User: The target is the ATP-dependent Clp protease adapter protein ClpS from Thermodesulfobacteriota: MSKMATKTDNSPNSDTITRHDSAQPPRYQVIMHNDDYTTMEFVIEVLQTIFRKNPADATHVMLTIHTQGQAVCGNYPYEVAETKVAQAHQRASAAGYPLRCSMNSI

The starting nanobody, numbered sequentially along the chain, is: QVQLQESGGGLVQAGGSLRLSCTTSGFNFEFTNSSWFRQAPGEEREFVGAISPVEGRTDYADSVKGRFTISRDNAKNTFYLQMNSLKTEDTAVYYCAKNDLMSIRARPSDIRYWGQGTQVTVSS

Structure prediction before any mutation:
């Protein structure tokens, strides 16, 4: 059986279906979380530069984080989502903010 | 240049009301949390309340809930503190503040920009 579950499959694989002969790669949503110390301006900057939001969308997402505690920043293939989370954390750390993103399979 | 200016302080008898105003300039008022703090003699500044740029979102210190109301007028770049049922323990210098954080409530140490303060004195 191909080992496709929650682990990264490290074997040359085999088995079943198919489940994906014509399917797209799994998508992951990136979620940005609110905290007590990051500024609204910094959140907007990250949303515009890393997540490529235009100003209106960045503001909307920022205000959603502010009011709801979190918001989706975008949906991406695994490797892209992982890179964007890392970039956001690296930028936040360099600026001295505790901003965190996470990613979930969709 | 960021500026905040309080007005409306004064002497009022206990049980009375007073309305403070904070006029702002030099920043995007519509996308900033607006906060009131106060400082009694010999004490540290304490949070009174805040209003988010998102309509209907406010937060208040327990000591003032139900008596104080914060509102804002985006057209005038001004926010207000309506103080009702005033008590002698409400006597303090009241400061307005710009809160740049994602959280509606900030500590005094997190605030970079303050107004100059306005005295409120509640006599018995």
């Amino acid at each position: 059986m191909s080992k496709m579950a929650t682990k990264t499959d490290n074997s040359p694989n085999s088995d079943t279906i198919t489940r994906h002969d014509s399917a797209q790669p799994p998508r992951y949503q990136v979620i940005m979380h609110n905290d007590d110390y990051t500024t609204m301006e910094f959140v907007i900057e990250v949303l515009q530069t890393i997540f490529r939001k235009n100003p209106a969308d960045a503001t909307h997402v920022m205000l959603t984080i502010h009011t709801q505690g979190q918001a989706v920043c975008g949906n991406y293939p695994y490797e892209v989502a992982e890179t964007k989370v890392a970039q956001a954390h690296q930028r936040a750390s360099a600026a001295g903010y505790p901003l965190r993103c996470s990613m979930n399979s969709i | 240049q960021v500026q905040l200016q309080e007005s409306g302080g004064g002497l009022v008898q206990a049980g009375g009301s007073l309305r403070l105003s904070c006029t702002t300039s030099g920043f995007n008022f519509e996308f900033t949390n607006s906060s009131w703090f106060r400082q009694a003699p010999g004490e540290e500044r304490e949070f009174v309340g805040a209003i988010s740029p998102v309509e209907g979102r406010t937060d208040y210190a327990d000591s003032v809930k139900g008596r104080f109301t914060i509102s804002r007028d985006n057209a005038k770049n001004t926010f207000y503190l309506q103080m009702n049922s005033l008590k002698t323990e409400d006597t303090a210098v009241y400061y307005c503040a710009k809160n740049d954080l994602m959280s509606i409530r900030a500590r005094p140490s997190d605030i970079r920009y303050w107004g100059q303060g306005t005295q409120v004195t509640v006599s018995s």

Model: All structures and outcomes here are a model's predictions, plausible but not verified by measurement.

User: What do the binder mutations P53V and L101F do?

Model: Pro53 in CDR2 rests against the target's Met40, and Leu101 in CDR3 against its Tyr37. This candidate is a better predicted binder, and both mutations are kept. Val53 still meets Met40, while Phe101 covers target Thr39 as well as Tyr37, suggesting that a broad ring suits this loop. Elsewhere, binder Phe31 gains contact with target Met40 and Met62, though binder Asn33 loses its hydrogen bond to His66.

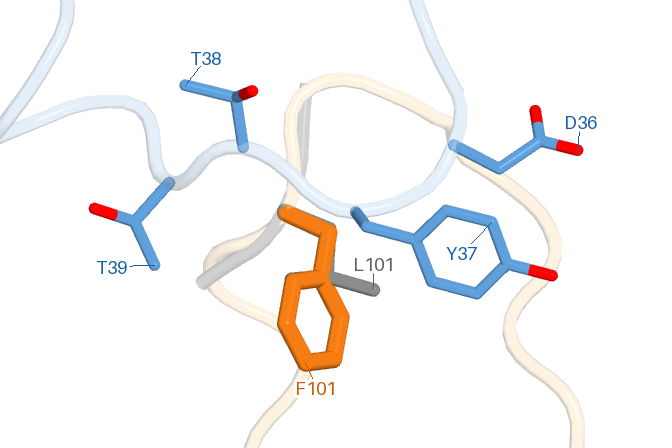
L101F beside target Tyr37 and Thr39, with the old side chain gray, the new one orange and target residues blue. Dashes in these pictures mark polar contacts in a single prediction; some don't hold up in repeat predictions, and the text doesn't count them.

User: What about adding N33S, D100N and S103T?

Model: Asn33 in CDR1 only grazes target Met40 and His66. In CDR3, Asp100 touches target Thr39 and shares a backbone hydrogen bond with Met40, while Ser103 hydrogen-bonds to target Asp36. The calculation strongly favors the trio, which becomes part of the best design so far. Asn100 keeps the old contacts and adds a hydrogen bond to target Glu41, while Thr103 touches Asp36 without bonding. Replacing a negative charge beside a glutamate with a neutral amide probably helps, although that mutation is not isolated.

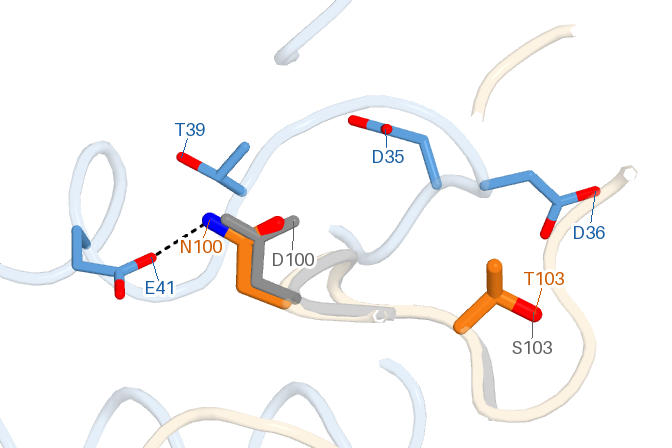
D100N and S103T with target Asp36, Thr39 and Glu41.

User: How do V53L and I104L fare?

Model: Val53 sits against target Met40, and Ile104 in CDR3 just brushes target His66. The pair is expected to hurt considerably and is dropped. Leu53 also reaches target Leu63 and Leu104 settles against His66, but binder Phe31 loses Met40. The longer side chain at 53 may crowd its neighbors, so added contacts need not mean a better fit.

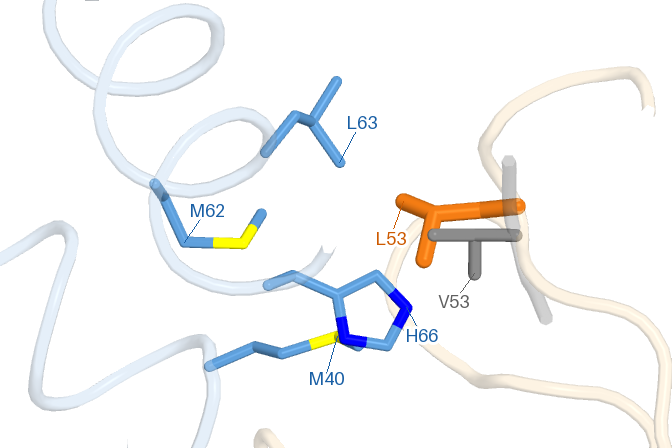
V53L among target Met40, Met62, Leu63 and His66.

User: And N28S, F31Y and N100Y?

Model: In CDR1, Asn28 hardly meets target Glu41, whereas Phe31 lies against Met40, Glu41, Ile44, Thr59 and Met62 on the target's helices. Binder Asn100 hydrogen-bonds to Glu41. This is a poorer predicted binder, so nothing is kept. All three positions lose Glu41, although binder Phe29 picks it up along with Met40. The missing hydrogen bond is a plausible cost, as is placing the Tyr31 hydroxyl in a mostly nonpolar patch.

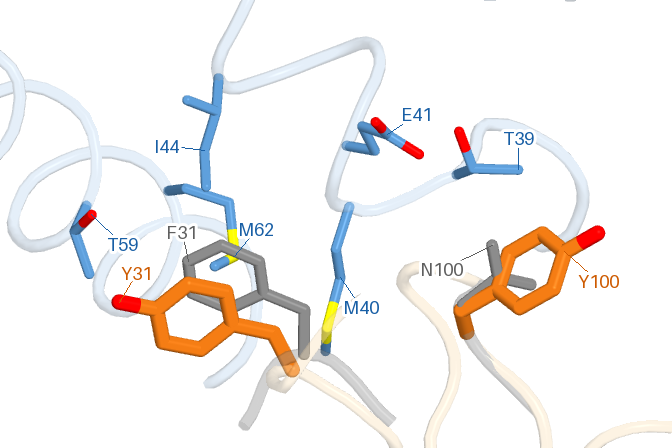
F31Y and N100Y with target Thr39, Met40, Glu41, Ile44, Thr59 and Met62.

User: What happens with S52D and F101V?

Model: Ser52 in CDR2 hydrogen-bonds to target His66, and Phe101 covers target Tyr37 and Thr39. The candidate is strongly disfavored and set aside. The model finds no reliable placement for it, so there are no new contacts to read. A charge at 52 and a smaller side chain at 101 could each be responsible.

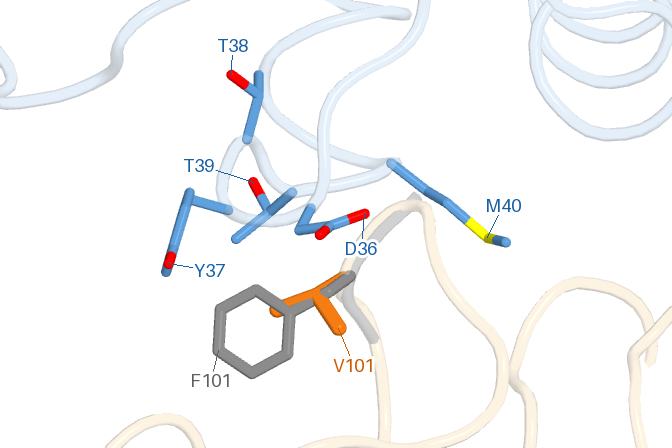
F101V with the target loop from Asp36 through Thr39, plus Met40.

User: What about F31W, V54Q and R107Y?

Model: Phe31 occupies the patch around target Met40, Val54 in CDR2 contacts target Leu63 and Thr67, and Arg107 in CDR3 lies against and hydrogen-bonds to target Tyr37. These mutations are expected to reduce affinity sharply, and none is retained. The complex is too uncertain to show why. Tryptophan may be too bulky, or glutamine too polar beside Leu63.

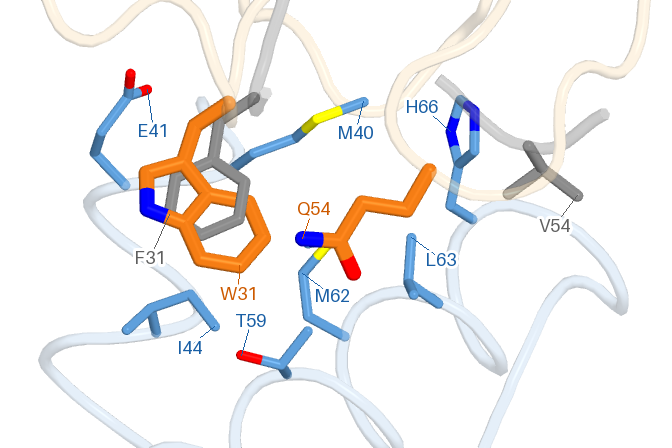
F31W and V54Q with target Met40, Ile44, Thr59, Met62 and Leu63.

User: How about V53N with M102D?

Model: Val53 touches target Met40. Met102 in CDR3 nestles among target Asn34, Met40, Val43, Met62, Ile65 and His66, and its backbone hydrogen-bonds to Thr38 and His66. The result is a far poorer predicted binder, and the best design so far stands. No dependable pose emerges, but burying a charge in this largely hydrophobic pocket would likely be costly, and Asn53 adds polarity nearby.

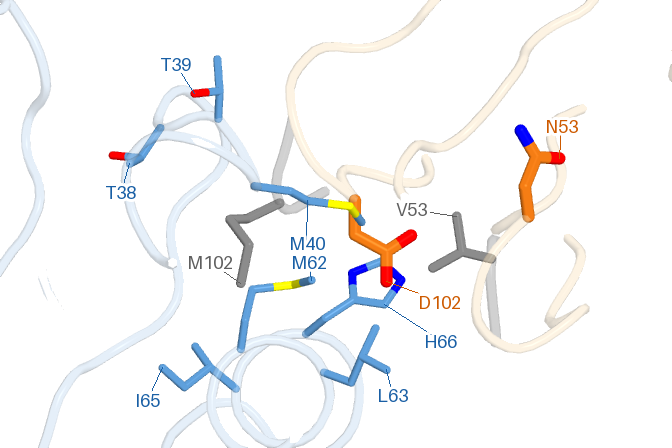
M102D and V53N laid onto the earlier design's pose, with target Thr38, Met40, Met62, Ile65 and His66.

User: What do S33N and T103G do?

Model: Ser33 has only faint contact with target Met40 and His66, and Thr103 leans on target Asp36. The pair is expected to help and is carried forward. The restored Asn33 is just as peripheral, and Gly103 merely skims target Asp35 and Asp36. The contacts do not explain the gain, though glycine might let CDR3 bend more comfortably.

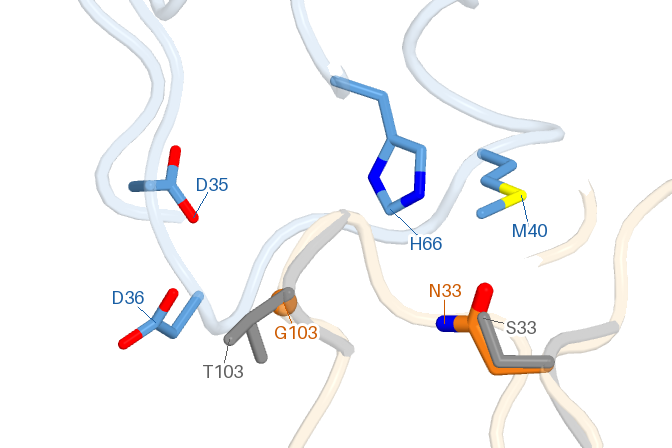
T103G and S33N with target Asp35, Asp36, Met40 and His66.

User: And F101Y with I104L?

Model: Phe101 rests on target Tyr37 and Thr39, while Ile104 grazes target His66. The calculation disfavors this candidate, so it is dropped. Tyr101 keeps the same partners, and Leu104 makes no stable contact. So little changes that the reason is unclear.

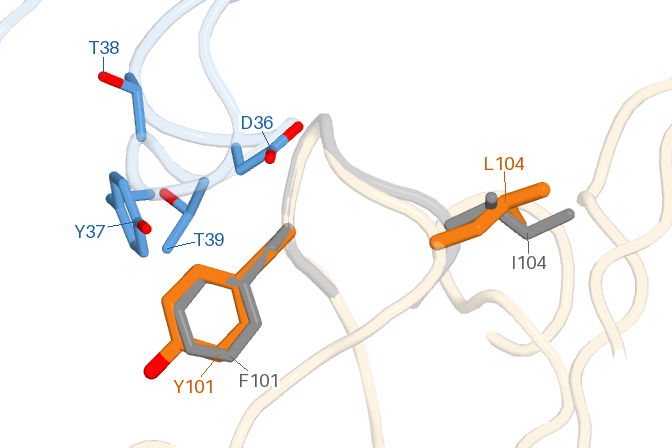
F101Y and I104L, shown with target Asp36, Tyr37, Thr38 and Thr39.

User: What if V54Y, N100Y and F101Y come together?

Model: Val54 meets target Leu63 and Thr67, Asn100 bonds to target Glu41, and Phe101 covers target Tyr37 and Thr39. A large drop in affinity is predicted, and none is kept. The tyrosines preserve most of those contacts, but the Glu41 hydrogen bond disappears. Binder Phe31 also loses target Met40, Glu41 and Ile44, as binder Phe29 moves onto Met40 and Ile44. The extra bulk seems to shift how CDR1 sits.

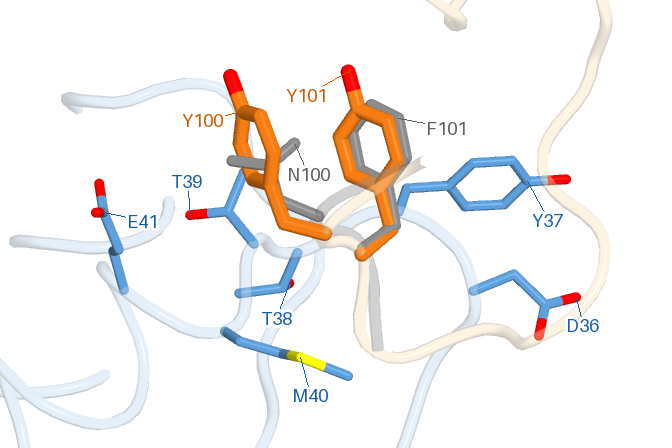
F101Y and N100Y with target Tyr37, Thr39, Met40 and Glu41.

User: How do R57T and G103N fare?

Model: Arg57 in CDR2 lies against target Thr67, and Gly103 skims target Asp35 and Asp36. This candidate is a much poorer predicted binder and is discarded. Thr57 has no lasting target contact, while Asn103 gains a hydrogen bond to Asp36. That bond may not repay the loss of arginine's reach or glycine's flexibility.

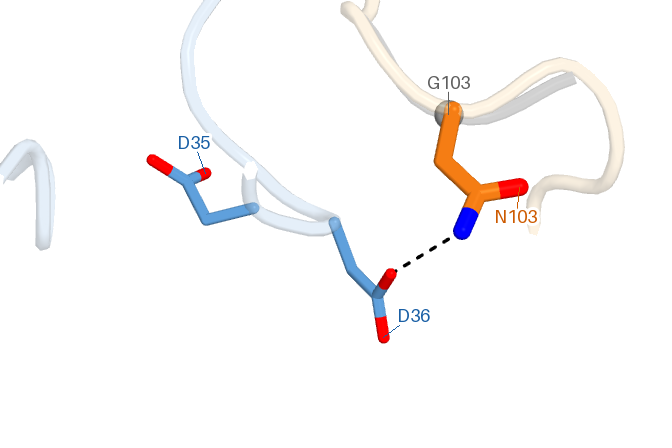
G103N beside target Asp35 and Asp36.

User: What about N33T and F101V?

Model: Asn33 lightly touches target Met40 and His66, and Phe101 spans target Tyr37 and Thr39. The pair is expected to hurt badly, leaving the best design so far unchanged. Thr33 stays marginal, while Val101 keeps Tyr37 but trades Thr39 for target Asp36. Binder Phe31 also loses Glu41. Both candidates carrying Val101 do poorly, which suggests that valine is too small here, though neither tests it alone.

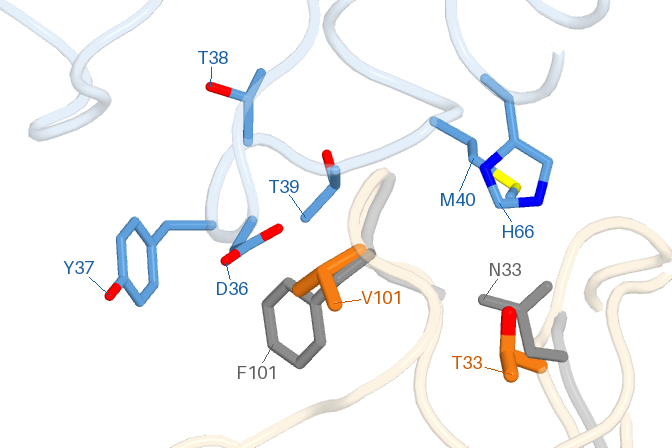
F101V and N33T with target Asp36, Tyr37, Thr39, Met40 and His66.

User: And V54G, N100F and G103S?

Model: Val54 contacts target Leu63 and Thr67, Asn100 engages target Thr39, Met40 and Glu41, and Gly103 hardly reaches target Asp36. The calculation weighs heavily against the set, so it is dropped. Gly54 only brushes Leu63, Phe100 retains just the backbone bond to Met40, and Ser103 rests on Asp36. Binder Ser52 also stops hydrogen-bonding to His66. Lost packing and lost polar bonds probably both contribute.

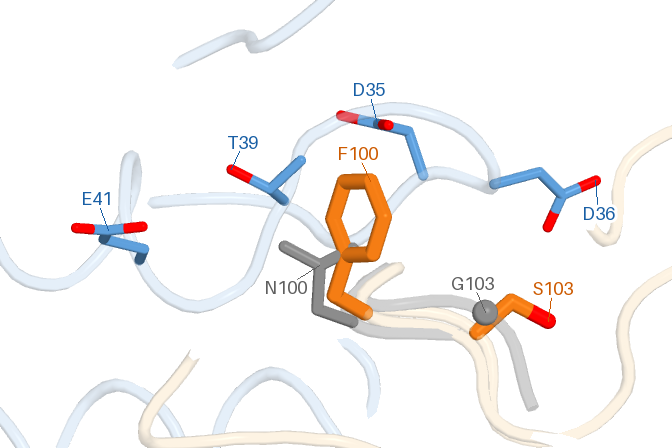
N100F and G103S with target Asp35, Asp36, Thr39 and Glu41.

User: What if V54G is paired with R112H?

Model: Val54 sits against target Leu63 and Thr67, while Arg112 in CDR3 has no consistent target contact. The pair is expected to reduce affinity and is not kept. His112 also stays clear of the target, and Gly54 makes only glancing contacts. Binder Ser52 loses its bond to target His66, although binder Asn33 and Arg57 form new ones to that residue. Losing valine's nonpolar surface is the likelier cause, but an indirect effect of R112H is possible.

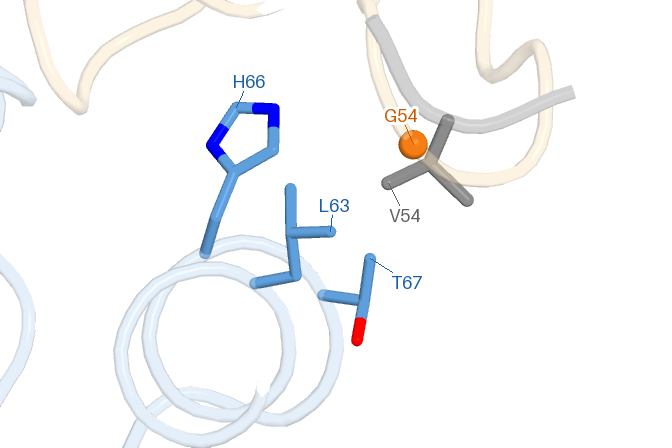
V54G with target Leu63, His66 and Thr67.

User: What do R57N and G103H do?

Model: Arg57 leans on target Thr67, and Gly103 grazes target Asp35 and Asp36. This candidate is strongly disfavored and left behind. Asn57 keeps Thr67 and hydrogen-bonds to target His66, and His103 meets Asp36, but binder Val53 loses Met40. With contacts mostly gained, the size of the setback is hard to explain. A side chain at 103 may strain the loop.

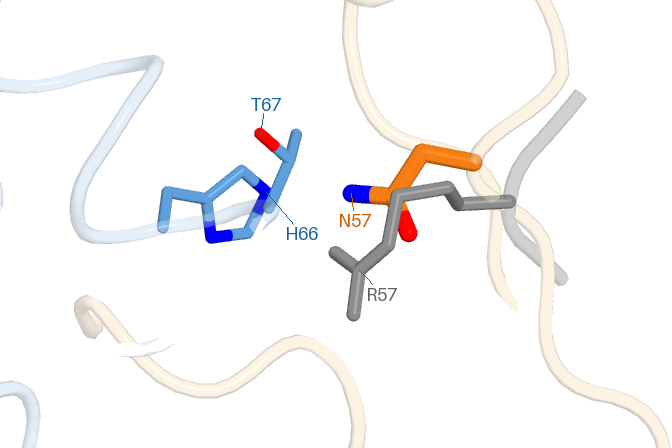
R57N beside target His66 and Thr67.

User: How about V53P and N100P?

Model: Val53 rests on target Met40, while Asn100 touches target Thr39 and bonds to Met40 and Glu41. The result is a poorer predicted binder, and neither mutation is kept. Pro53 contacts Met40 and target Leu63. Pro100 holds the backbone bond to Met40 but gives up Thr39 and Glu41, which again points to the asparagine side chain as useful.

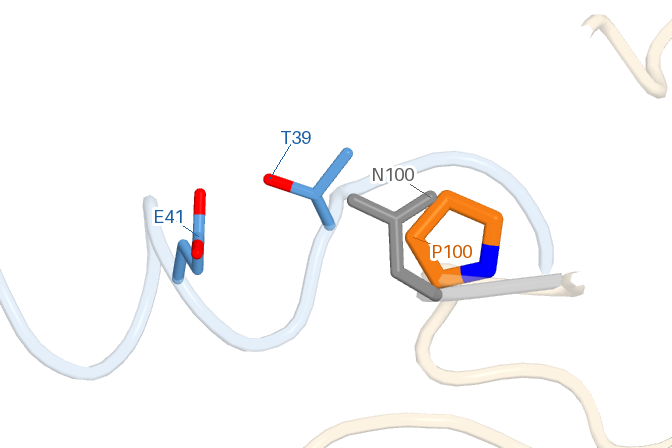
N100P with target Thr39 and Glu41.

User: Which design comes out best overall?

Model: It is the candidate formed by S33N and T103G. It differs from the start by P53V, D100N, L101F and S103G, and is a far better predicted binder with a confidently modelled interface.

Its sequence is: QVQLQESGGGLVQAGGSLRLSCTTSGFNFEFTNSSWFRQAPGEEREFVGAISVVEGRTDYADSVKGRFTISRDNAKNTFYLQMNSLKTEDTAVYYCAKNNFMGIRARPSDIRYWGQGTQVTVSS

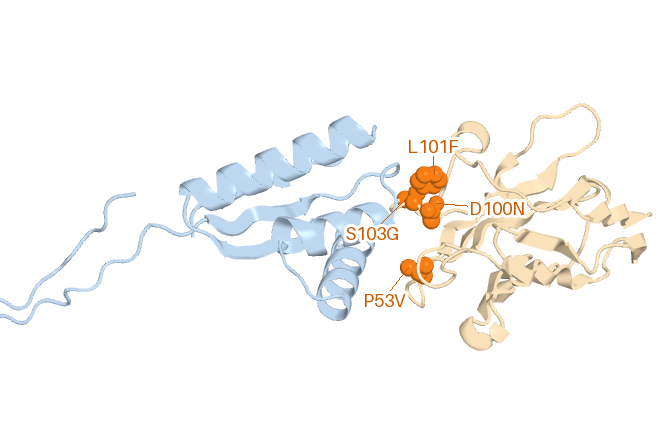
The whole final complex, with the target pale blue, the binder pale orange and side chains that differ from the start as orange spheres.

User: What does this target want from a binder?

Model: The predictions favor a CDR3 that pairs its backbone with target Thr38 and Met40 and places Met102 in the hydrophobic pocket lined by target Met40, Val43, Met62 and Ile65. Alongside it, they favor a neutral amide at binder position 100 to bond with target Glu41, phenylalanine at 101 across target Tyr37 and Thr39, and glycine at 103. Binder Arg107 also leans on Tyr37.

Against the target's helices, they favor binder Phe31 near Met40 and Ile44, compact nonpolar valines at 53 and 54 against Met40 and Leu63, a small hydroxyl at 52 for His66, and arginine at 57 reaching Thr67.

They disfavor candidates with acidic residues at binder positions 52, 100 or 102, rings at 100, larger side chains at 31, 53 or 54, or shrunken ones at 54 or 101. Because the mutations come in groups, each single-position preference remains an inference.